# Side-chain swaps in a minibinder against an Aeromonas SMI1/KNR4 family protein

A binder for this site on an Aeromonas SMI1/KNR4 family protein faces a mixed chemical problem. Much of the surface is made of loops, where aromatic and aliphatic side chains lie among carboxylates and backbone polar groups. Covering the nonpolar parts excludes water, but polar groups buried along with them need new partners.

Target sequence: MDFAAFKQLVENVKDDHPIWFGVESDDTPNEAAIAEAEGKLGAKLPADYKDFIFEYGGGYFALANVFSLGKQSDWNLIDLNYKYDAIRNGHILVSENGLGDFYGFKVVNGVCEPKIYFYDHEIEAWQESPHNNLFNYLKRFALSN

Starting sequence of the 90-residue helical binder: SEDKIEEMERLLKQIEEADDEGKKDLLKELIKLMKEVFEERLKKRGISDSQKKRPEKRFEVLSEKAGDPSFYKDAEYFLERMLDMLERRQ

Predicted complex (target, then binder):
């Protein structure tokens, strides 16, 4: 799913399910915030993540969440990746289900791949997921029941 | 907790069959039960008080909207997604 198609889906879901967007998302970041995050995390973030965060801010997003660069965010990307550094194992955490599991980007040669991986807290390991990018992930968990 | 998951599934079915007055009461009951299950699971994981605020904000919105018939179907879908999350479906 590309970003243009994702934006259209978001508008359709906002029209059909306004209660899903009842909790406000974070403010959108500037490019300096992205550069700071990449420097602190030691990897380039995916283009899909950057497109999403510049448009939608992150934090609460419909039925799910996306770790954001909001200084006051409940899901600050930098803070949560530092807090859970022990489980990252070559990944950058980008979302969670609130039950101990995480979703993240795999880092290869200092660059995040666009695919979403799943950290299962019960087995304490990263696994493949069916979500080929952040937009497919959010279609499944934020924009569908 | 499996008993509570089964109870939430039964409540969702009852909501589908109820009239608007019945939906209102059933939605409130389901929201309450779901909050209890989330709190139990967060406790078991040692999640901090600040991290517990995240689901609380969502339940506040659901509780406010569950009294308005124009939002009943939307609230039902939201609760279905939260049950899906509790079951850790991919």
């Amino acid at each position: 799913m590309d970003f243009a198609a994702f934006k259209q889906l978001v508008e359709n879901v906002k029209d059909d399910h306004p209660i899903w967007f009842g909790v406000e998302s974070d403010d959108t970041p500037n490019e300096a915030a992205i550069a700071e995050a990449e420097g602190k995390l030691g990897a380039k973030l995916p283009a899909d993540y950057k497109d999403f965060i510049f448009e939608y801010g992150g934090g609460y997003f419909a039925l799910a969440n996306v770790f954001s660069l909001g200084k006051q965010s409940d899901w600050n990307l930098i803070d949560l990746n530092y807090k859970y550094d022990a489980i990252r194992n070559g990944h950058i955490l980008v979302s969670e289900n609130g039950l101990g599991d995480f979703y993240g980007f795999k880092v290869v040669n200092g660059v995040c791949e666009p695919k979403i991986y799943f950290y299962d807290h019960e087995i304490e390991a990263w696994q493949e997921s069916p979500h080929n990018n952040l937009f497919n992930y959010l279609k499944r968990f934020a924009l569908s029941n | 907790s499996e008993d509570k998951i089964e109870e939430m599934e039964r409540l969702l079915k009852q909501i589908e069959e109820a009239d608007d007055e019945g939906k209102k009461d059933l939605l409130k009951e389901l929201i309450k039960l779901m909050k209890e299950v989330f709190e139990e699971r967060l406790k078991k994981r040692g999640i901090s008080d600040s991290q517990k605020k995240r689901p609380e904000k969502r339940f506040e919105v659901l509780s406010e909207k569950a009294g308005d018939p124009s939002f009943y179907k939307d609230a039902e879908y939201f609760l279905e997604r939260m049950l899906d999350m509790l079951e850790r479906r991919q």

All structures and outcomes here are a model's predictions, and none is measured in an assay. Each candidate is made from the best design so far and compared with it. Swaps are always in the binder.

(1) Ser63Ala removes a hydroxyl from the binder's third helix, where the serine has no consistent contact with the target. In this model, the swap appears to leave the binder worse at binding. The variant cannot be placed reliably, and the contacts offer no explanation.

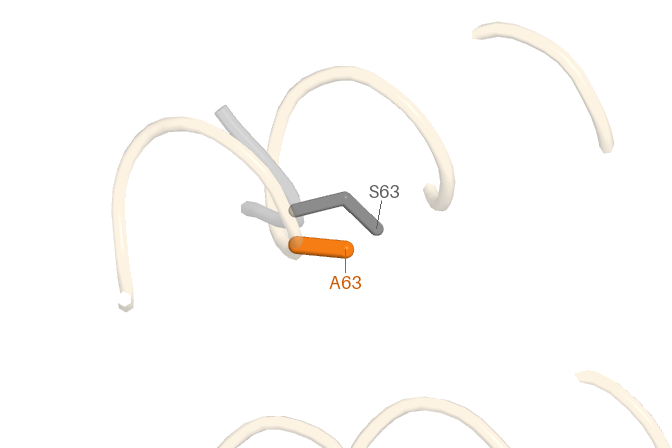
Ser63Ala is overlaid on the earlier design's pose, with the old side chain gray and the new one orange; target residues, blue in these close-ups, are too distant to appear. These views use one predicted model apiece and draw its polar contacts as dashes; the text follows the consensus of the predictions, so the two can differ.

(2) Arg81Leu replaces a fourth-helix arginine that lies against the target's Leu63, Phe141 and Asn145 and hydrogen bonds to the Phe141 backbone, close to the like charge of target Arg140. The swap is predicted to be highly detrimental to binding. No dependable complex emerges. Leucine removes the possible repulsion, but arginine's reach and hydrogen bond probably matter more.

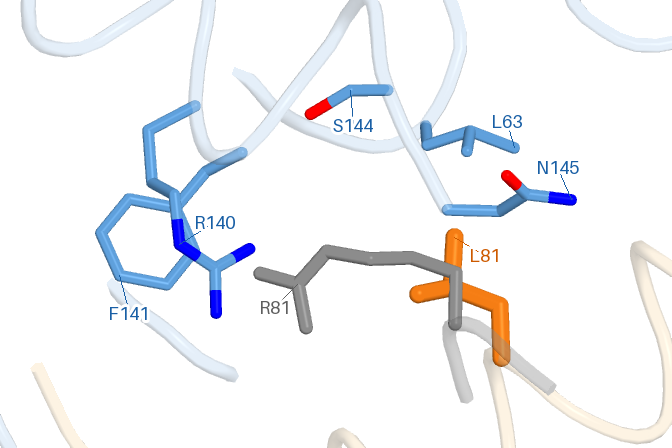
Arg81Leu is shown with target Leu63, Arg140, Phe141 and Asn145.

(3) Val61Leu and Phe78Asn come together. The third-helix valine rests on the target's Gly22 and Val23, and the fourth-helix phenylalanine on its Trp20 and Leu63. Judged against the best design so far, the variant's predicted hold is much looser. Its placement is uncertain. Leucine may crowd the target loop, or the amide may suit its nonpolar neighbors poorly, but the effects cannot be separated.

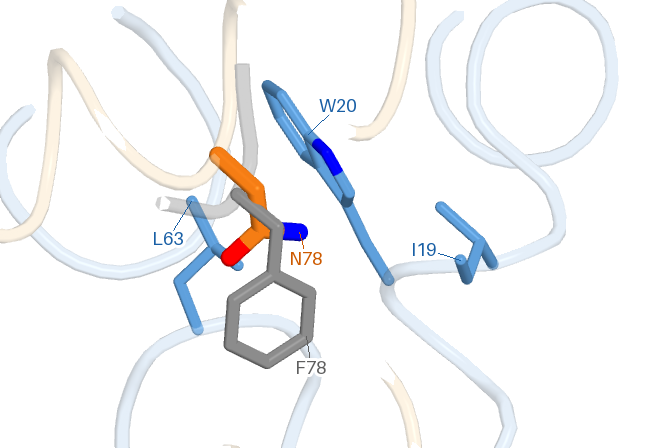
Phe78Asn is shown with target Ile19, Trp20 and Leu63.

(4) Arg89Ile alters the binder's C-terminal tail, where the arginine only grazes the target's Arg140 and Phe141. In this model, the swap appears to weaken binding. No reliable arrangement is found, and such marginal contacts do not explain why.

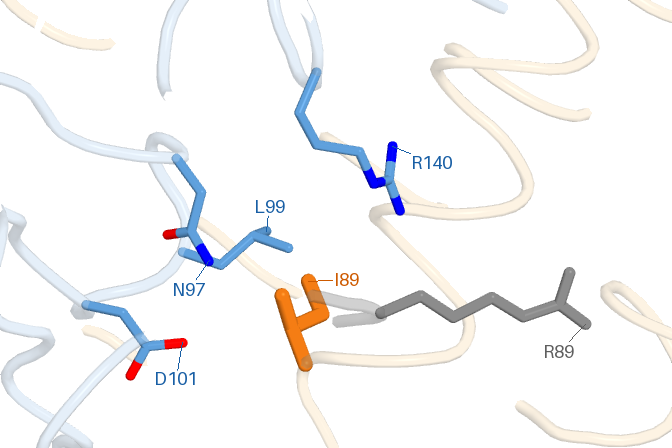
Arg89Ile is overlaid on the earlier design's pose near target Asn97, Leu99, Asp101 and Arg140.

(5) Arg54Phe is paired with Tyr77Ala. The third-helix arginine forms a salt bridge with the target's Glu96, lies against its Asp74 and Trp75, and makes backbone-mediated hydrogen bonds with its Tyr60 and Asp74. The fourth-helix tyrosine touches target His17, Trp20 and Asn145. Applied to this binder, the pair is predicted to be beneficial for binding, and both swaps are carried forward.

Phe54 settles among the target's Tyr60, Ala64, Asn65, Trp75 and Asn97, while Ala77 still meets Trp20 and Asn145. Binder Gln51 now hydrogen bonds to target Glu96, and binder Ser50 reaches target Asp74. A ring plausibly suits this partly aromatic hollow, with glutamine attending to the carboxylate, though neither swap can be credited alone.

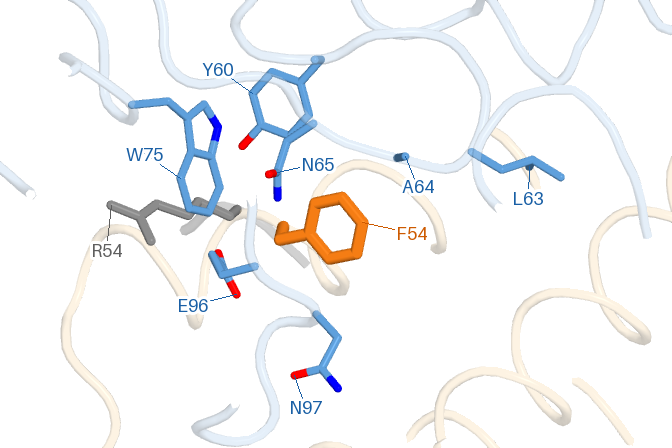
Arg54Phe is shown with target Tyr60, Ala64, Asn65, Trp75, Glu96 and Asn97.

(6) Ala77Leu enlarges the side chain facing the target's Trp20 and Asn145. The variant's modelled hold is neither firmer nor looser, so alanine stays. Leucine meets the same residues, and binder Gln51 gains contact with target Tyr84. The extra bulk seems to be tolerated without adding anything useful.

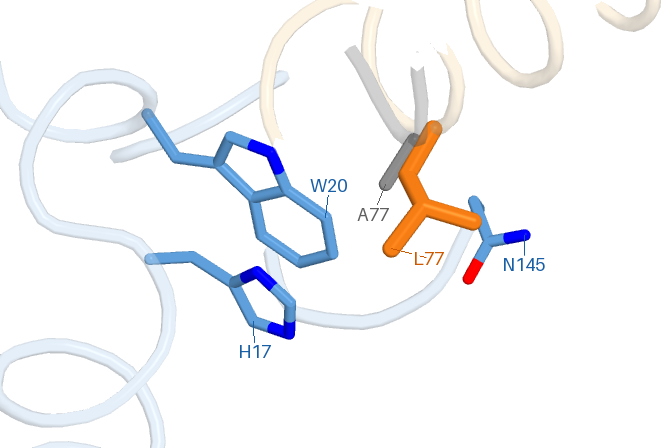
Ala77Leu is shown with target His17, Trp20 and Asn145.

(7) Phe54Leu and Arg81Thr replace the ring beside the target's Tyr60 and Trp75 and the arginine bonded to its Phe141 backbone. In this model, the pair appears to leave the binder far worse at binding. The complex is no longer well defined. Losing Arg81 could suffice, as in candidate 2, so this says little about leucine at position 54.

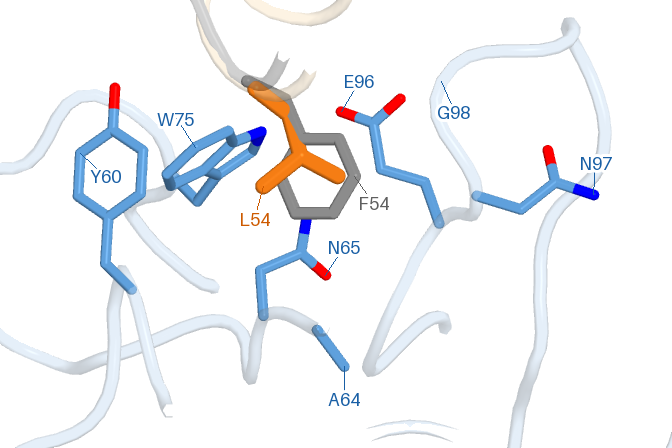
Phe54Leu is shown with target Tyr60, Ala64, Asn65, Trp75 and Asn97.

(8) Phe78Leu substitutes a branched side chain for a ring that now touches the target's Ile19, Trp20 and Leu63. The swap is predicted to be detrimental to binding. Leucine keeps Trp20 and Leu63, and binder Arg58 gains a hydrogen bond to the Leu63 backbone. However, the binder's Arg41, Ser50 and Lys53 lose contacts with target Leu99, Asp74 and Tyr60, respectively. Leucine's shape may shift how the whole binder sits.

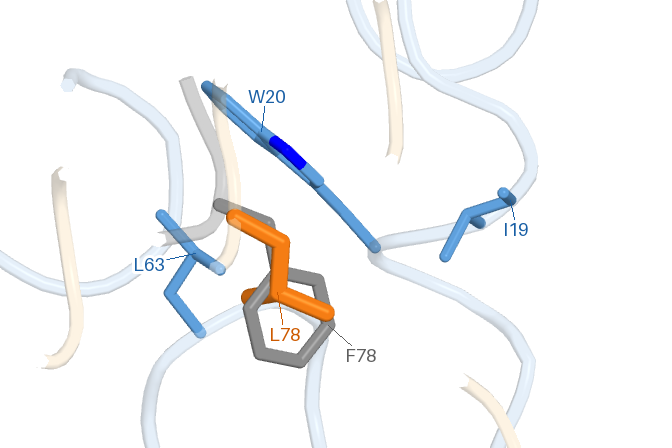
Phe78Leu is shown with target Ile19, Trp20 and Leu63.

(9) Phe78Ala cuts the same ring, with its contacts to target Ile19, Trp20 and Leu63, back to a methyl group. Against the best design so far, the variant's predicted hold is firmer, and the swap is kept. Alanine only brushes Trp20 and Leu63, while binder Gln51 gains contact with target Tyr84. Since leucine fares worse than phenylalanine, size alone is not the explanation; a methyl may avoid a fit that is awkward for both larger shapes.

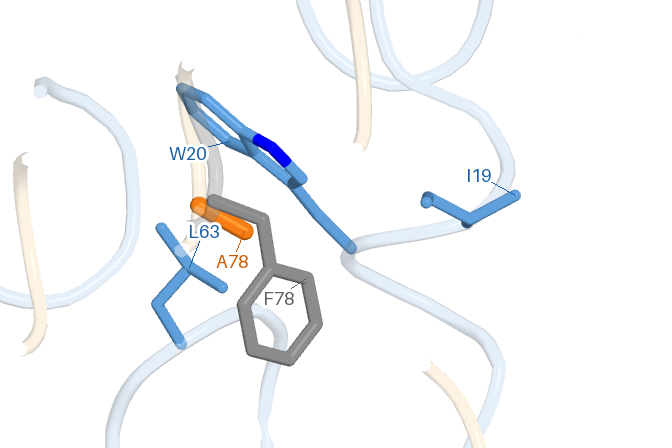
Phe78Ala is shown with target Ile19, Trp20 and Leu63.

(10) Pro55Arg and Lys57Phe both change the third helix. The proline just reaches the target's Gly98, and the lysine lies along its Val23 and Tyr60. In this model, the swaps appear to weaken binding greatly. The binder has no trustworthy position. A rigid ring may fit poorly where flexible lysine lay, or removing proline may reshape the helix; either could be responsible.

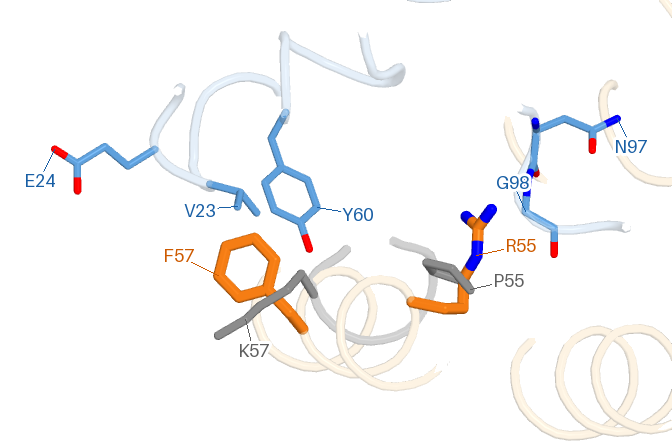
Pro55Arg and Lys57Phe are overlaid on the earlier design's pose near target Val23, Tyr60 and Gly98.

(11) Ala77Ile introduces a β-branched side chain where alanine meets the target's Trp20 and Asn145. The swap is predicted to be strongly detrimental to binding. Those contacts persist, but binder Asp74 loses a hydrogen bond to target Trp20, binder Phe54 leaves target Asn97, and binder Gln90 loses its backbone bond to target His131. Because leucine is tolerated, branching close to the helix backbone is the likely difficulty.

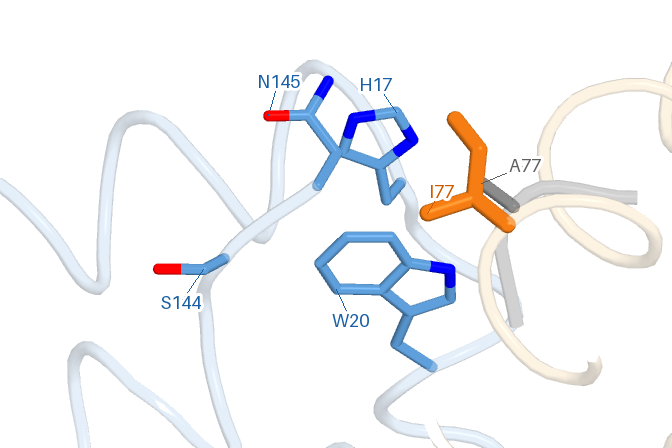
Ala77Ile is shown with target His17, Trp20, Ser144 and Asn145.

(12) Glu80Gln neutralizes a fourth-helix carboxylate that hydrogen bonds to the target's Asn145. The variant's computed hold is looser. Glutamine finds no lasting partner, and the bond from binder Gln90 to target His131 also disappears. The charged carboxylate is probably the better acceptor here.

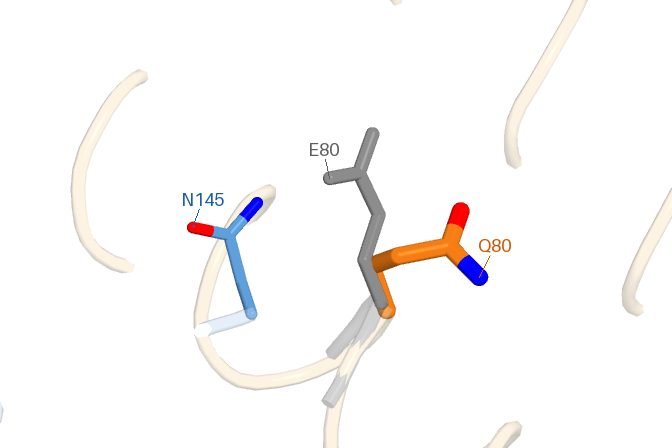
Glu80Gln is shown with target Asn145.

(13) Lys57Ile accompanies Arg88Lys. The lysine rests on the target's Val23 and Tyr60, while the tail arginine forms salt bridges with its Asp101, Asp120 and Glu122. In this model, the pair appears to leave the binder much worse at binding. Both new residues keep those partners, although Lys88 no longer nestles against Glu122. Binder Val61 leaves target Gly22, and binder Asp74 loses hydrogen bonds to target Ile19 and Trp20. Isoleucine may displace the helix, or lysine may imperfectly replace the broad guanidinium group.

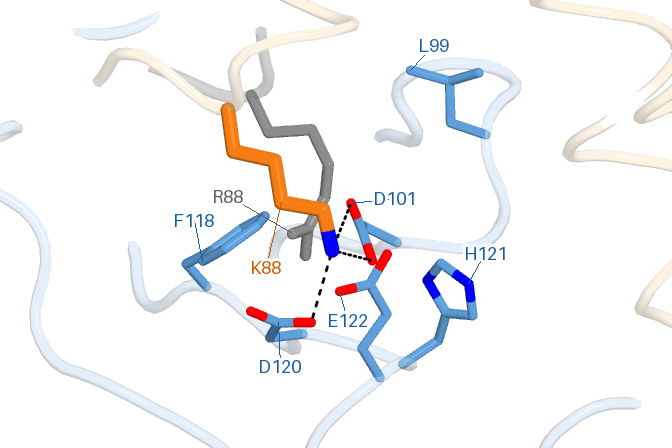
Arg88Lys is shown with target Asp101, Asp120, His121 and Glu122.

(14) Arg58Gln and Arg88Gly remove positive charges. Arg58, in the third helix, touches the target's Leu63 and hydrogen bonds to its Ala62 and Ala64 backbone; Arg88 engages the acidic cluster just described. Together, the swaps are predicted to be detrimental to binding. Gln58 retains only the Ala62 bond, Gly88 has no stable contact, and binder Gln90 loses contacts with target Tyr103 and His131. Binder Leu42 newly meets target Leu99, but the polar losses at either position may outweigh this.

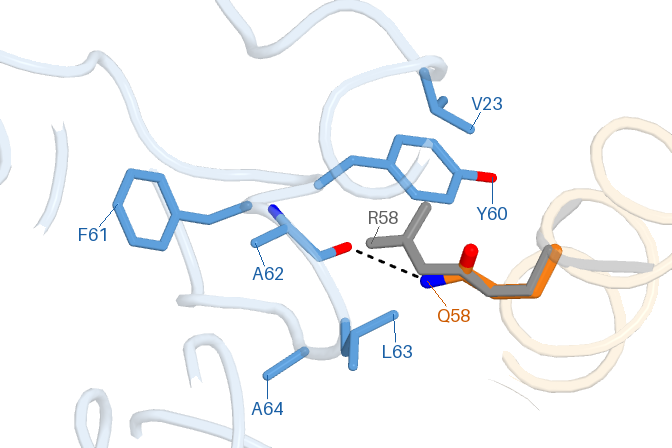
Arg58Gln is shown with target Tyr60, Ala62, Leu63 and Ala64.

(15) Ala77Gly removes the methyl that touches the target's Trp20 and Asn145. Judged against the best design so far, the variant's predicted hold is firmer, so glycine is carried forward. It scarcely touches either residue, binder Asp74 loses a hydrogen bond to Trp20, and binder Arg81 leaves Asn145. These losses do not explain the gain, and glycine usually destabilizes helices. Clearance near the backbone may help, which would fit isoleucine faring badly while leucine, branching farther out, is neutral.

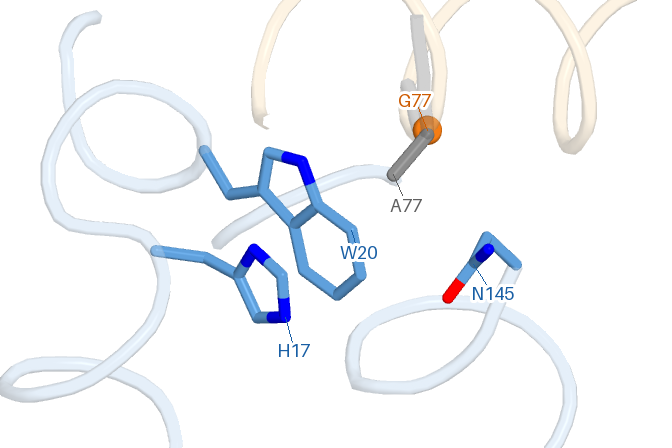
Ala77Gly is shown with target His17, Trp20 and Asn145.

(16) Asp74Val replaces a fourth-helix aspartate that lies against the target's His17 and Ile19. Its side chain hydrogen bonds to His17 and the Ile19 backbone, and its own backbone bonds to target Trp20. In this model, the swap appears to weaken binding severely. No convincing complex forms. Valine's side chain cannot accept hydrogen bonds, so it probably leaves polar groups on this target loop unsatisfied.

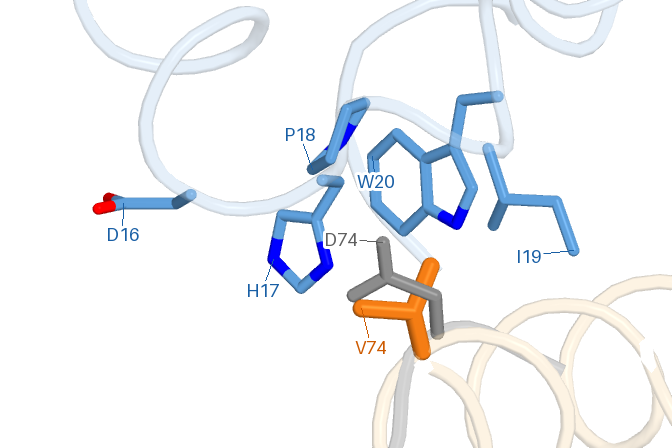
Asp74Val is shown with target residues Asp16 through Trp20.

(17) Arg45Leu replaces a second-helix arginine that hydrogen bonds to the target's His121 and Leu99 backbone and forms a salt bridge with its Glu122. The swap is predicted to be beneficial for binding and is retained. Leucine gives up those bonds and rests against Leu99. Binder Gln51 gains contact with target Trp75 and a hydrogen bond to target Lys83, while binder Leu86 and Gln90 leave target Leu99 and Pro130, respectively. Nonpolar contact may be worth more here than polar bonds that compete with water.

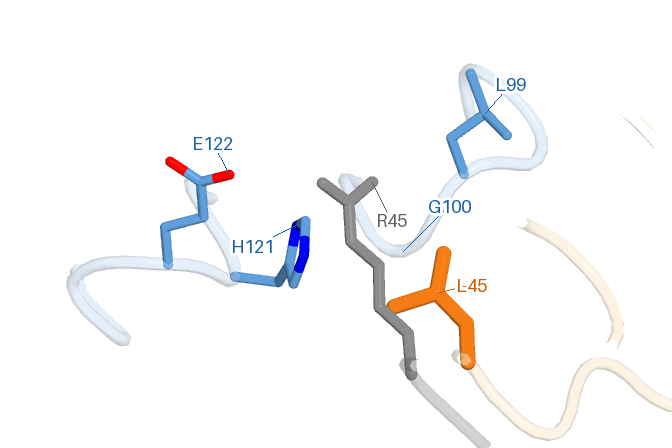
Arg45Leu is shown with target Leu99, Gly100, His121 and Glu122.

(18) Ile47Leu moves the branch point of a binder loop residue that skims the target's Gly98 and Gly100. The variant's modelled hold is looser. Leucine touches them just as lightly, but the changes around Gln51, Leu86 and Gln90 seen in candidate 17 are reversed. Isoleucine may therefore act indirectly, by positioning the start of the third helix.

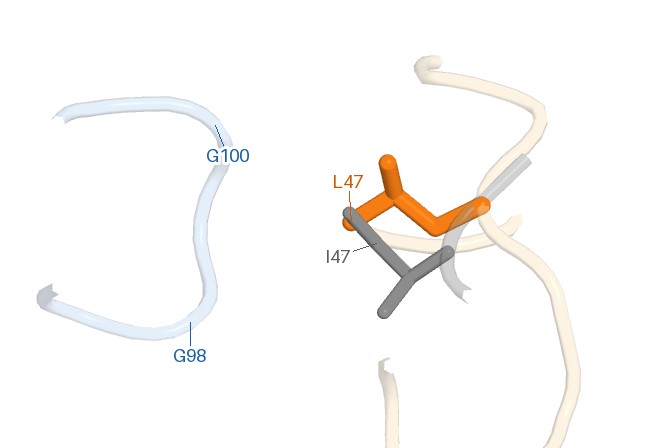
Ile47Leu is shown with target Gly98 and Gly100.

(19) Gln51Val shortens a third-helix residue that lies against the target's Trp75 and Tyr84 and hydrogen bonds to its Lys83, Tyr84 and Glu96. In this model, the swap appears to leave the binder worse at binding. Valine touches Glu96 and Gly98 instead. Binder Ser48, Met85 and Leu86 gain contacts, but these apparently cannot replace an amide that both donates and accepts hydrogen bonds.

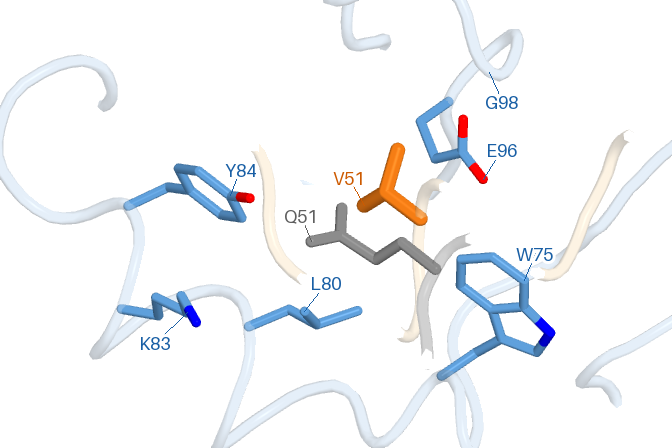
Gln51Val is shown with target Trp75, Lys83, Tyr84, Glu96 and Gly98.

The best design overall is candidate 17, which differs from the start by Arg45Leu, Arg54Phe, Tyr77Gly and Phe78Ala. It is predicted to bind far better than the starting design, with a confidently modelled interface.

Final sequence: SEDKIEEMERLLKQIEEADDEGKKDLLKELIKLMKEVFEERLKKLGISDSQKKFPEKRFEVLSEKAGDPSFYKDAEGALERMLDMLERRQ

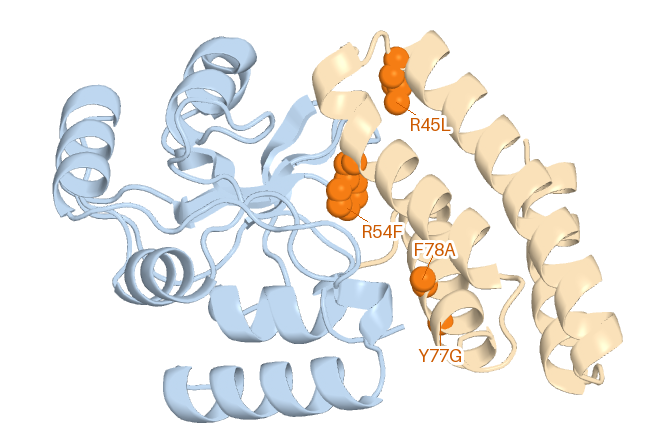
The final complex has the target in pale blue, the binder in pale orange and the changed side chains as orange spheres.

The predictions favor a binder that combines selective nonpolar contact with well-placed polar groups. Binder Leu45 joins Phe38 against target Leu99, and binder Phe54 sits beside target Tyr60 and Trp75, although its benefit is seen only together with Tyr77Ala. Opposite target Trp20, glycine at binder position 77 and alanine at 78 fare best.

Among the binder's polar residues, the model favors an amide at 51 for target Lys83, Tyr84 and Glu96, and carboxylates at 74 for the target's His17 loop and at 80 for its Asn145. It favors arginine at 81 for the target's Phe141 backbone, despite the nearby positive charge. Binder Lys57, Arg58 and Val61, along with Arg88 at the target's acidic cluster, also seem worth keeping, though they are changed only in paired swaps.

The predictions discourage aliphatic replacements at binder positions 51, 74 and 81, isoleucine at 77 and leucine at 78. They also discourage treating Ile47, Ser63 or Arg89 as free to change merely because these binder residues make little or no contact with the target.